Side chains at the interface between a nanobody and a Trm112 protein

The target is a Trm112 family protein from the archaeal class Thermoprotei. The binding site runs along a stretch of beta strand and takes in neighbouring loops.

Target sequence: MRYALLNLLACPMCKEFPLKLYVFEKKLLDKKFKVQTPFCDLYCGLKSKYIKEVKREELNCAECVRIDIISGVIICPRCGRWYPIIDSIPWMYPDARRKHPRIKSKEEEFIRKYWDVLPQEVKSKVDVRPE

Starting nanobody: QVQLQESGGGLVQPGGSLRLSCAASGFTVRMAIMSWVRQAPGEGREWVSYINAGGGLTYYARSVKGRFTIARDNVKNTLYLLMDSLKSDDTAVYYCARDNNGYGDDSDDYHWGQGTQVTVSS

Co-folded model of the target and the binder:
């Protein structure tokens, strides 16, 4: 997942935007990209601020686009629901879809794997036992 | 208050070794993505290595892979860079950095230390 993808993400349940992001694992791509600054139109995911709130010289969009977020958690600041980033893909499912055994199993595996680095606001909401 | 204090730089001959240290306070190194970044005279900052949160995976720039090792001591809350087979091209100020990964601050940028000078000369 790129930071820029946060511009396209809203809470599947309450539609809140922007969402809060915690990054556990990232990978820096070897490629350099020619990008305009600002790269994003609305929200800077890297700085957790709207583009209007950031001075242009403080944006590092050329380096930002090289970052792949491999693992992390996305949190709705309004309702407190959490959504995992698994293998660079944000799993932005509404509650009904998260009941599916395959999705539930994968989310439980994620919680066990990253238990030590989960924010407390996520730990308090899960009923998965750590290893 | 987040603080990063680098040390262990110095003058070394080509082929030599150094161990850089970064003492951290105001946050837990285990919870953060930690990086080493260097800046040679008259150049921009160059990413060297980073270690992901928890017991996370390590990554290295191609120019240092196989020669440098990033490590951390969670008990001492300290990040290390073990540098072997040093070359003149490794001469730079080396900075320890904490990634902005959403934990515990109002800043949306990396927190940086003051840097430590590494000089490799024949």
């Amino acid at each position: 997942m790129r930071y820029a993808l946060l511009n396209l993400l809203a809470c599947p349940m309450c539609k809140e935007f922007p969402l809060k992001l915690y990054v556990f694992e990232k990978k820096l791509l070897d490629k350099k990209f020619k990008v305009q600054t600002p790269f994003c139109d609305l929200y800077c995911g890297l700085k957790s601020k709207y583009i209007k709130e950031v001075k242009r010289e403080e944006l590092n969009c050329a380096e930002c686009v090289r970052i792949d977020i491999i693992s992390g958690v996305i949190i709705c600041p309004r309702c407190g629901r959490w959504y995992p980033i698994i293998d660079s893909i944000p799993w932005m499912y509404p509650d009904a879809r998260r009941k599916h055994p395959r999705i539930k199993s994968k989310e439980e595996e994620f919680i066990r794997k990253y238990w030590d680095v989960l924010p407390q606001e996520v730990k308090s909401k899960v009923d998965v036992r750590p290893e | 208050q987040v603080q990063l204090q680098e040390s262990g730089g110095g003058l070394v001959q080509p082929g030599g070794s150094l161990r850089l240290s970064c003492a951290a306070s105001g946050f837990t190194v285990r919870m953060a993505i930690m990086s080493w970044v260097r800046q040679a005279p008259g150049e921009g900052r160059e990413w060297v290595s980073y270690i992901n949160a928890g017991g996370g995976l390590t990554y290295y720039a191609r120019s240092v892979k196989g020669r440098f090792t990033i490590a951390r001591d969670n008990v001492k809350n300290t990040l290390y860079l073990l540098m072997d087979s040093l070359k003149s091209d490794d001469t730079a100020v080396y900075y320890c950095a904490r990634d902005n990964n959403g934990y515990g601050d109002d800043s949306d940028d990396y927190h940086w230390g003051q840097g430590t000078q590494v000089t490799v000369s024949s």

All structures and binding effects described here come from computation, and none has been measured in a laboratory. Numbering is sequential along each chain and follows no antibody scheme. Each candidate is made from, and compared with, the current lead, initially the starting nanobody.

The first candidate, Ile33→Leu in CDR1, has lower predicted affinity. The isoleucine rests against target Val23, Phe24 and Lys26, whereas the leucine variant cannot be placed reliably on the target. The two side chains are equal in size, so the position of the branch probably matters.

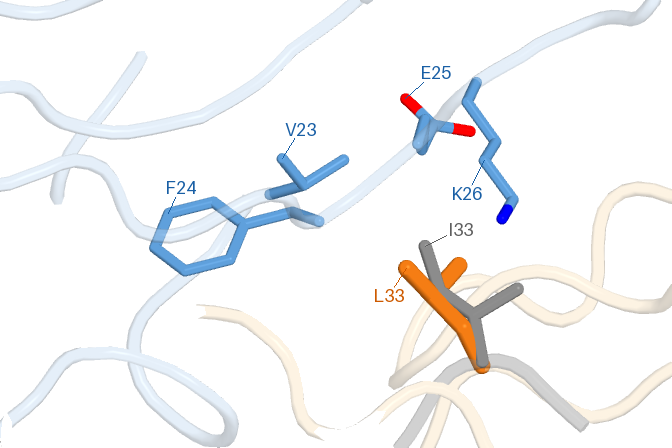
Ile33→Leu beside target Val23, Phe24 and Lys26, with the old side chain gray, the new one orange and target residues blue. Each close-up shows one of several predicted models, with close polar atoms joined by dashes; some don't hold up in repeat predictions, and the text doesn't count them.

Met31→Asn, also in CDR1, is expected to hurt binding. Methionine only brushes target Asp116 and Val117, and with asparagine the binding geometry is uncertain. Such light contacts do not explain the loss.

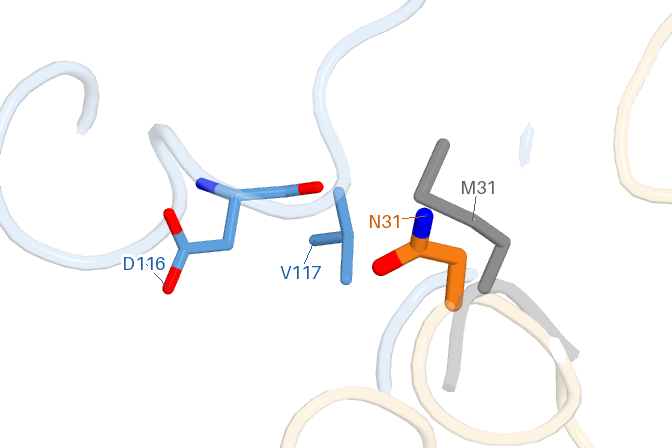
Met31→Asn with target Asp116 and Val117.

In CDR3, Asn101→Asp weakens predicted binding. Asn101 lies against target Val23 and hydrogen-bonds to its backbone through both main chain and side chain. The variant yields no dependable complex, plausibly because aspartate's side chain cannot donate a hydrogen bond.

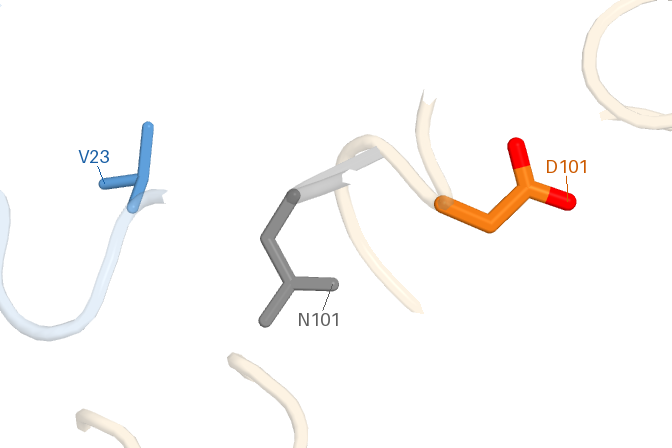
Asn101→Asp, overlaid on the current lead's pose, beside target Val23.

Arg30→Ile in CDR1 brings a predicted loss. Arginine forms a salt bridge with target Asp116, a pairing unavailable to a short, uncharged isoleucine. That is the likely cost, although the variant's own contacts remain uncertain.

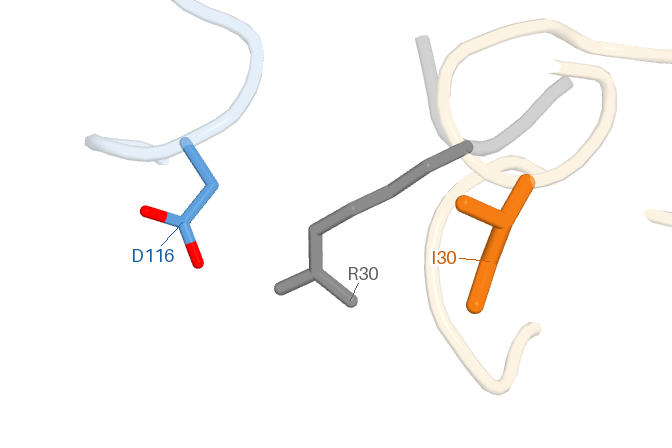
Arg30→Ile next to target Asp116.

With Tyr110→Leu in CDR3, predicted affinity is lower. The tyrosine hydrogen-bonds to target Lys26. The variant has no reliable placement, but leucine lacks a polar side-chain group and presumably gives up this bond.

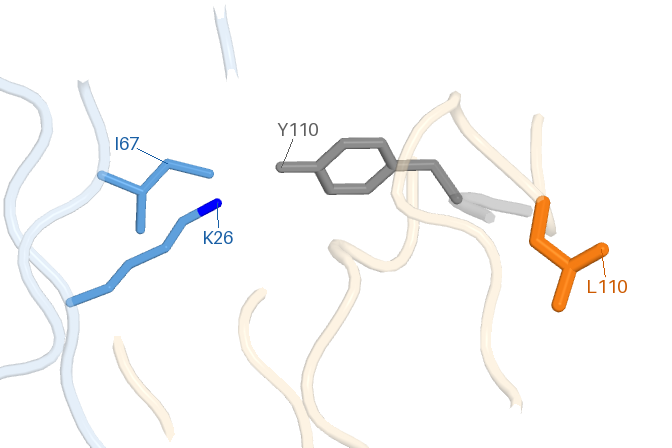
Tyr110→Leu, overlaid on the current lead's pose, with target Lys26 and Ile67.

Asn52→Asp in CDR2 is expected to hurt. Asparagine sits against target Glu25 and hydrogen-bonds to the backbone of target Lys26. How the variant would sit is unclear, though aspartate would remove a donor and bring negative charge close to the glutamate.

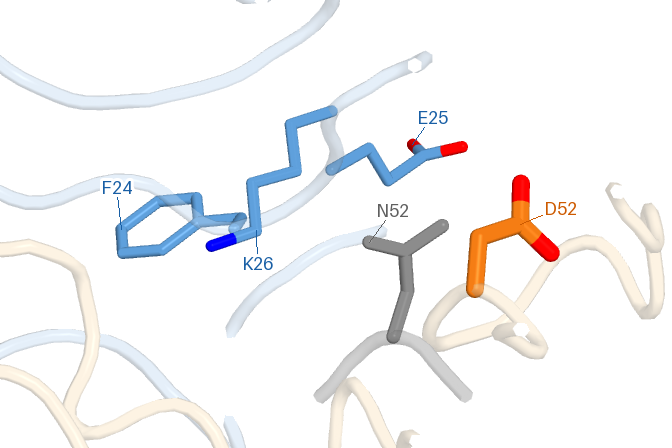
Asn52→Asp beside target Phe24, Glu25 and Lys26.

At the same position, Asn52→Tyr gives weaker predicted binding. No trustworthy arrangement emerges for this candidate. Tyrosine can donate a hydrogen bond, but its hydroxyl, at the far end of a bulky ring, is probably misplaced for the backbone of target Lys26.

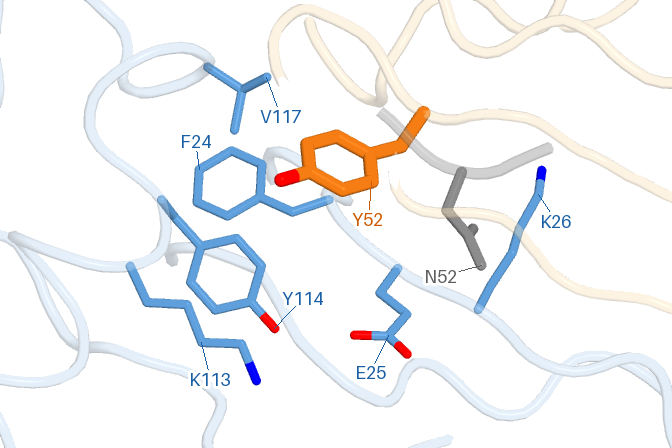
Asn52→Tyr among target Phe24, Glu25, Lys26 and Tyr114.

Back in CDR3, Asn101→Val is a predicted loss. Valine is nonpolar and cannot reproduce the side-chain hydrogen bond to target Val23, and the modelled complex is unreliable. Together with the aspartate result, this suggests that the amide matters more than size alone.

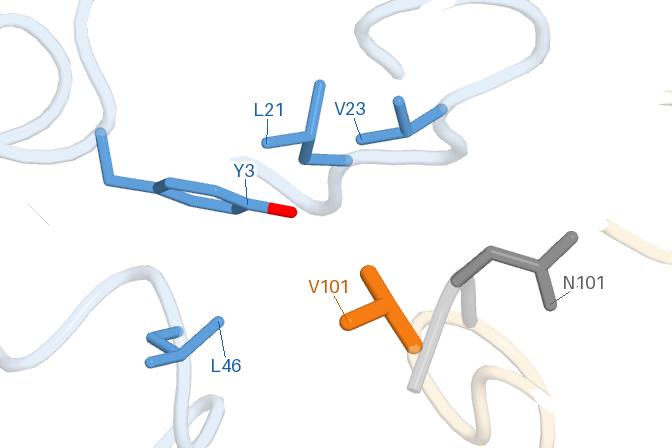
Asn101→Val with target Tyr3, Leu21, Val23 and Leu46.

Tyr59→Thr/Tyr103→Met/Tyr110→Phe, spanning CDR2 and CDR3, lowers predicted affinity. In the current lead, Tyr59 has no lasting target contact, Tyr103 nestles against target Tyr22 and Pro119 while hydrogen-bonding to the Val117 backbone, and Tyr110 bonds to target Lys26. Losing the two bonding hydroxyls could be responsible, but the variant's geometry is unresolved and no single change can be blamed. The starting nanobody remains the current lead.

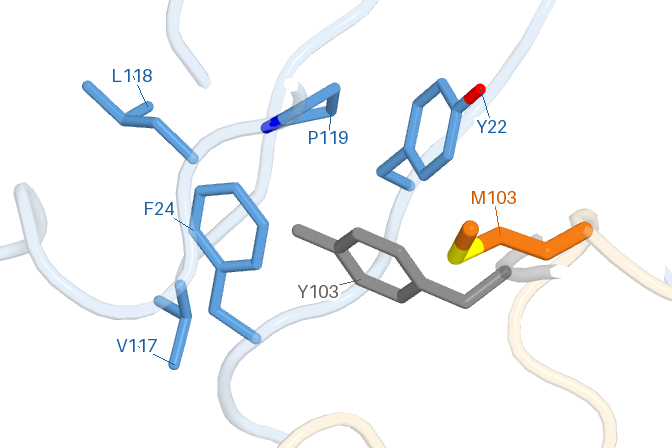
Tyr103→Met amid target Tyr22, Phe24, Val117 and Pro119.

Leu57→Ser in CDR2 makes predicted binding much stronger. Leucine merely grazes target Glu25, whereas serine hydrogen-bonds to it. A small hydroxyl group is probably a better neighbour for a carboxylate than a hydrocarbon is. Elsewhere, binder Ser107 comes to rest against target Lys49. This candidate becomes the current lead, and Ser57 is carried forward.

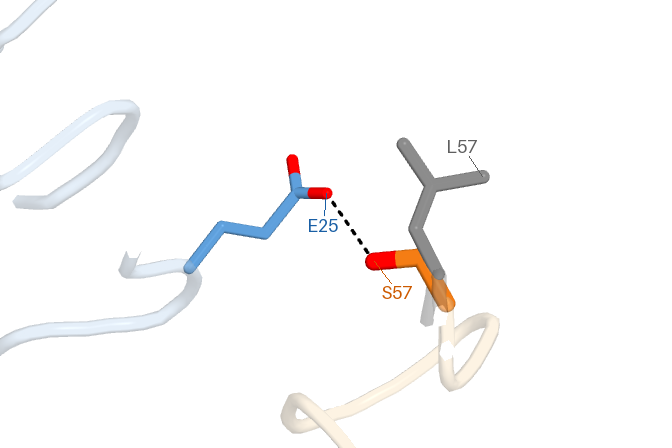
Leu57→Ser beside target Glu25.

Ser107→Asp in CDR3 produces a large predicted loss. A negative charge near target Lys47 and Lys49 looks attractive, yet the aspartate hardly reaches either, and serine's close contact with Lys49 is gone. Binder Asn100 gains a hydrogen bond to the target Leu46 backbone, but Asn101 loses its side-chain bond to target Val23, Tyr103 leaves target Phe24, and Asp109 loses its bond to target Asn60. The change seems to unsettle this already acidic loop.

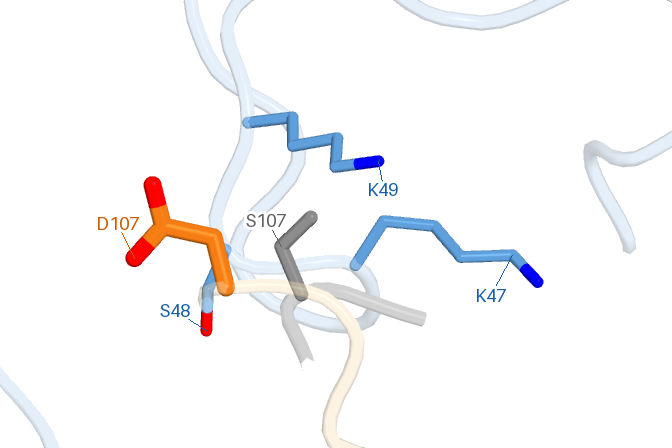
Ser107→Asp with target Lys47, Ser48 and Lys49.

For Asp99→Glu in CDR3, predicted affinity is far lower. Both acids form a salt bridge with target Lys26, and the longer glutamate also lies against that lysine. The only contact lost is the hydrogen bond from binder Asp109 to target Asn60. The extra length may shift the loop, but the contacts do not account for so large an effect.

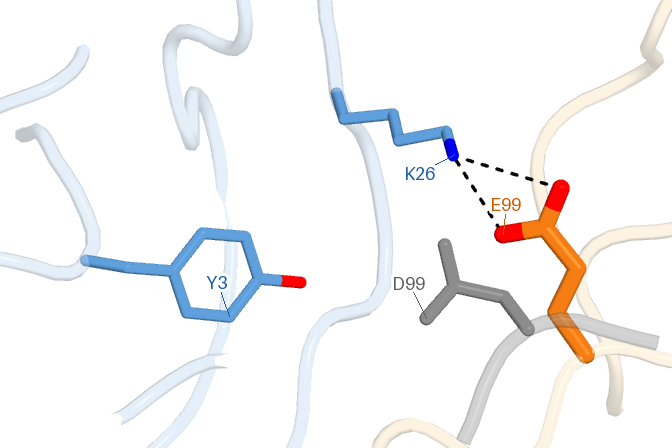
Asp99→Glu near target Tyr3 and Lys26.

Asn52→Arg in CDR2 is expected to hurt greatly. Arginine might in principle pair with target Glu25, but the variant finds no convincing position on the target. Acidic, aromatic and basic replacements have all fared worse, which suggests that a compact amide best fits the backbone of target Lys26.

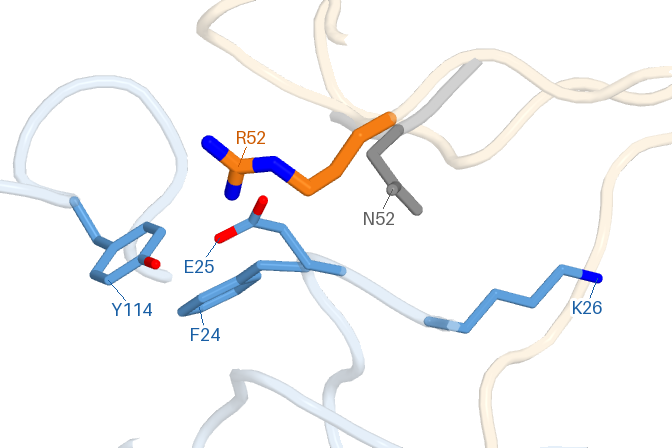
Asn52→Arg, overlaid on the current lead's pose, with target Phe24, Glu25, Lys26 and Tyr114.

The CDR3 combination Asp99→Glu/Ser107→Asp/Asp109→Tyr has higher predicted affinity. Glu99 keeps the salt bridge to target Lys26. Asp107 retains serine's contact with target Lys49, adds a salt bridge to it, and hydrogen-bonds through its own backbone to target Lys47. Tyr109 stays against target Leu46 but gives up aspartate's salt bridge to Lys47 and hydrogen bond to Asn60, while binder Tyr103 loses contact with target Phe24.

Two of these changes were large predicted losses alone, so their effects appear to depend on context. Perhaps removing the charge at position 109 lets the loop accommodate one at 107. Tyr109 is never tested alone, however, and the gain belongs to the set. All three changes join Ser57 in the current lead.

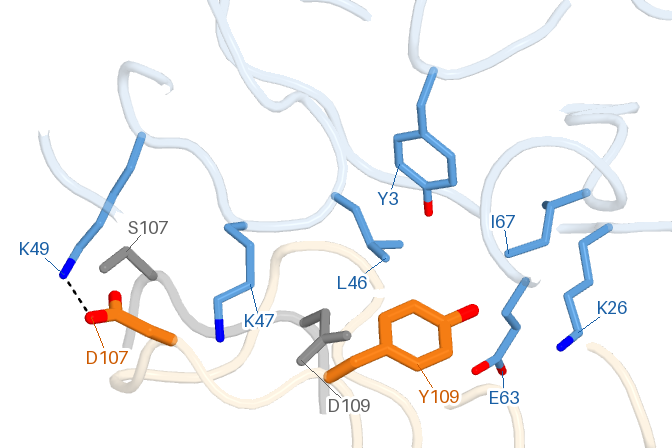
Asp109→Tyr and Ser107→Asp with target residues including Leu46, Lys47 and Lys49.

With Tyr50→Trp/Ala53→Met/Tyr109→Asp, in CDR2 and CDR3, predicted binding is much weaker. Tyr50 hydrogen-bonds to the backbone of target Lys26 and Leu28, while tryptophan lies along Lys26, Lys27 and Leu28 but keeps only the bond to Lys26. Met53 preserves alanine's contacts with target Phe24 and also reaches Val117. Asp109 trades contact with target Leu46 for a salt bridge to Lys47.

Nearby, binder Tyr59 shifts from target Lys27 to Leu28, framework Trp47 parts from target Leu28, and binder Asn101 no longer fits closely against target Val23. The larger side chains may disturb the fit along the strand, or Asp109 may conflict with Asp107, but these effects cannot be separated. None of the changes is kept.

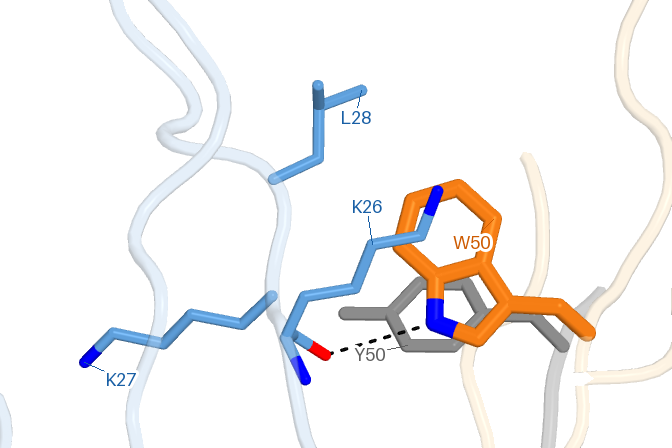
Tyr50→Trp beside target Lys26, Lys27 and Leu28.

The best design of the series therefore carries Leu57→Ser/Asp99→Glu/Ser107→Asp/Asp109→Tyr. Its predicted binding is far stronger than that of the starting nanobody, and its interface is modelled with moderate confidence.

Final sequence: QVQLQESGGGLVQPGGSLRLSCAASGFTVRMAIMSWVRQAPGEGREWVSYINAGGGSTYYARSVKGRFTIARDNVKNTLYLLMDSLKSDDTAVYYCARENNGYGDDDDYYHWGQGTQVTVSS

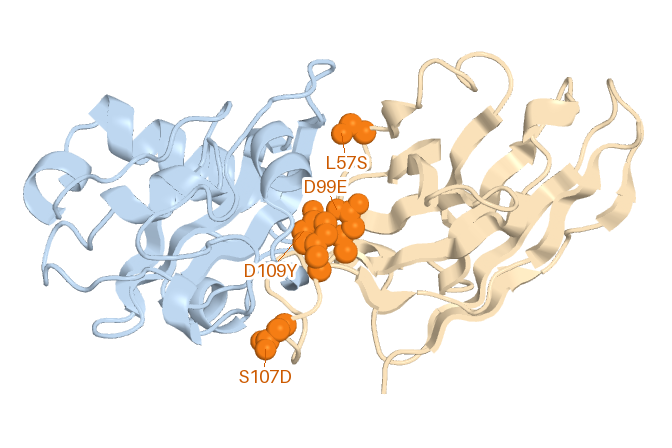
The whole final complex, with the target pale blue, the binder pale orange and side chains that differ from the start as orange spheres.

The predictions favor a binder that satisfies the target's backbone from Val23 to Leu28. Binder Asn101 bonds to target Val23, the Ala53 main chain to Phe24, Asn52 to Lys26, and Tyr50 to Lys26 and Leu28. Nonpolar contacts surround these bonds, with binder Ile33 against target Lys26, Trp47 against Leu28, Met31 against Val117, and Tyr103 against Tyr22 and Pro119.

They also favor well-placed partners for the target's charges: arginine at binder position 30 for Asp116, a small hydroxyl at 57 for Glu25, and an acid at 99 for Lys26. Binder Glu99 and Asp107, the latter paired with target Lys49, are favored only in the combination that includes Tyr109 against target Leu46. The predictions argue against replacing the binder's amides at 52 and 101, altering the branching at 33, removing hydrogen-bonding tyrosines, or adding a charge merely because an opposite one lies nearby.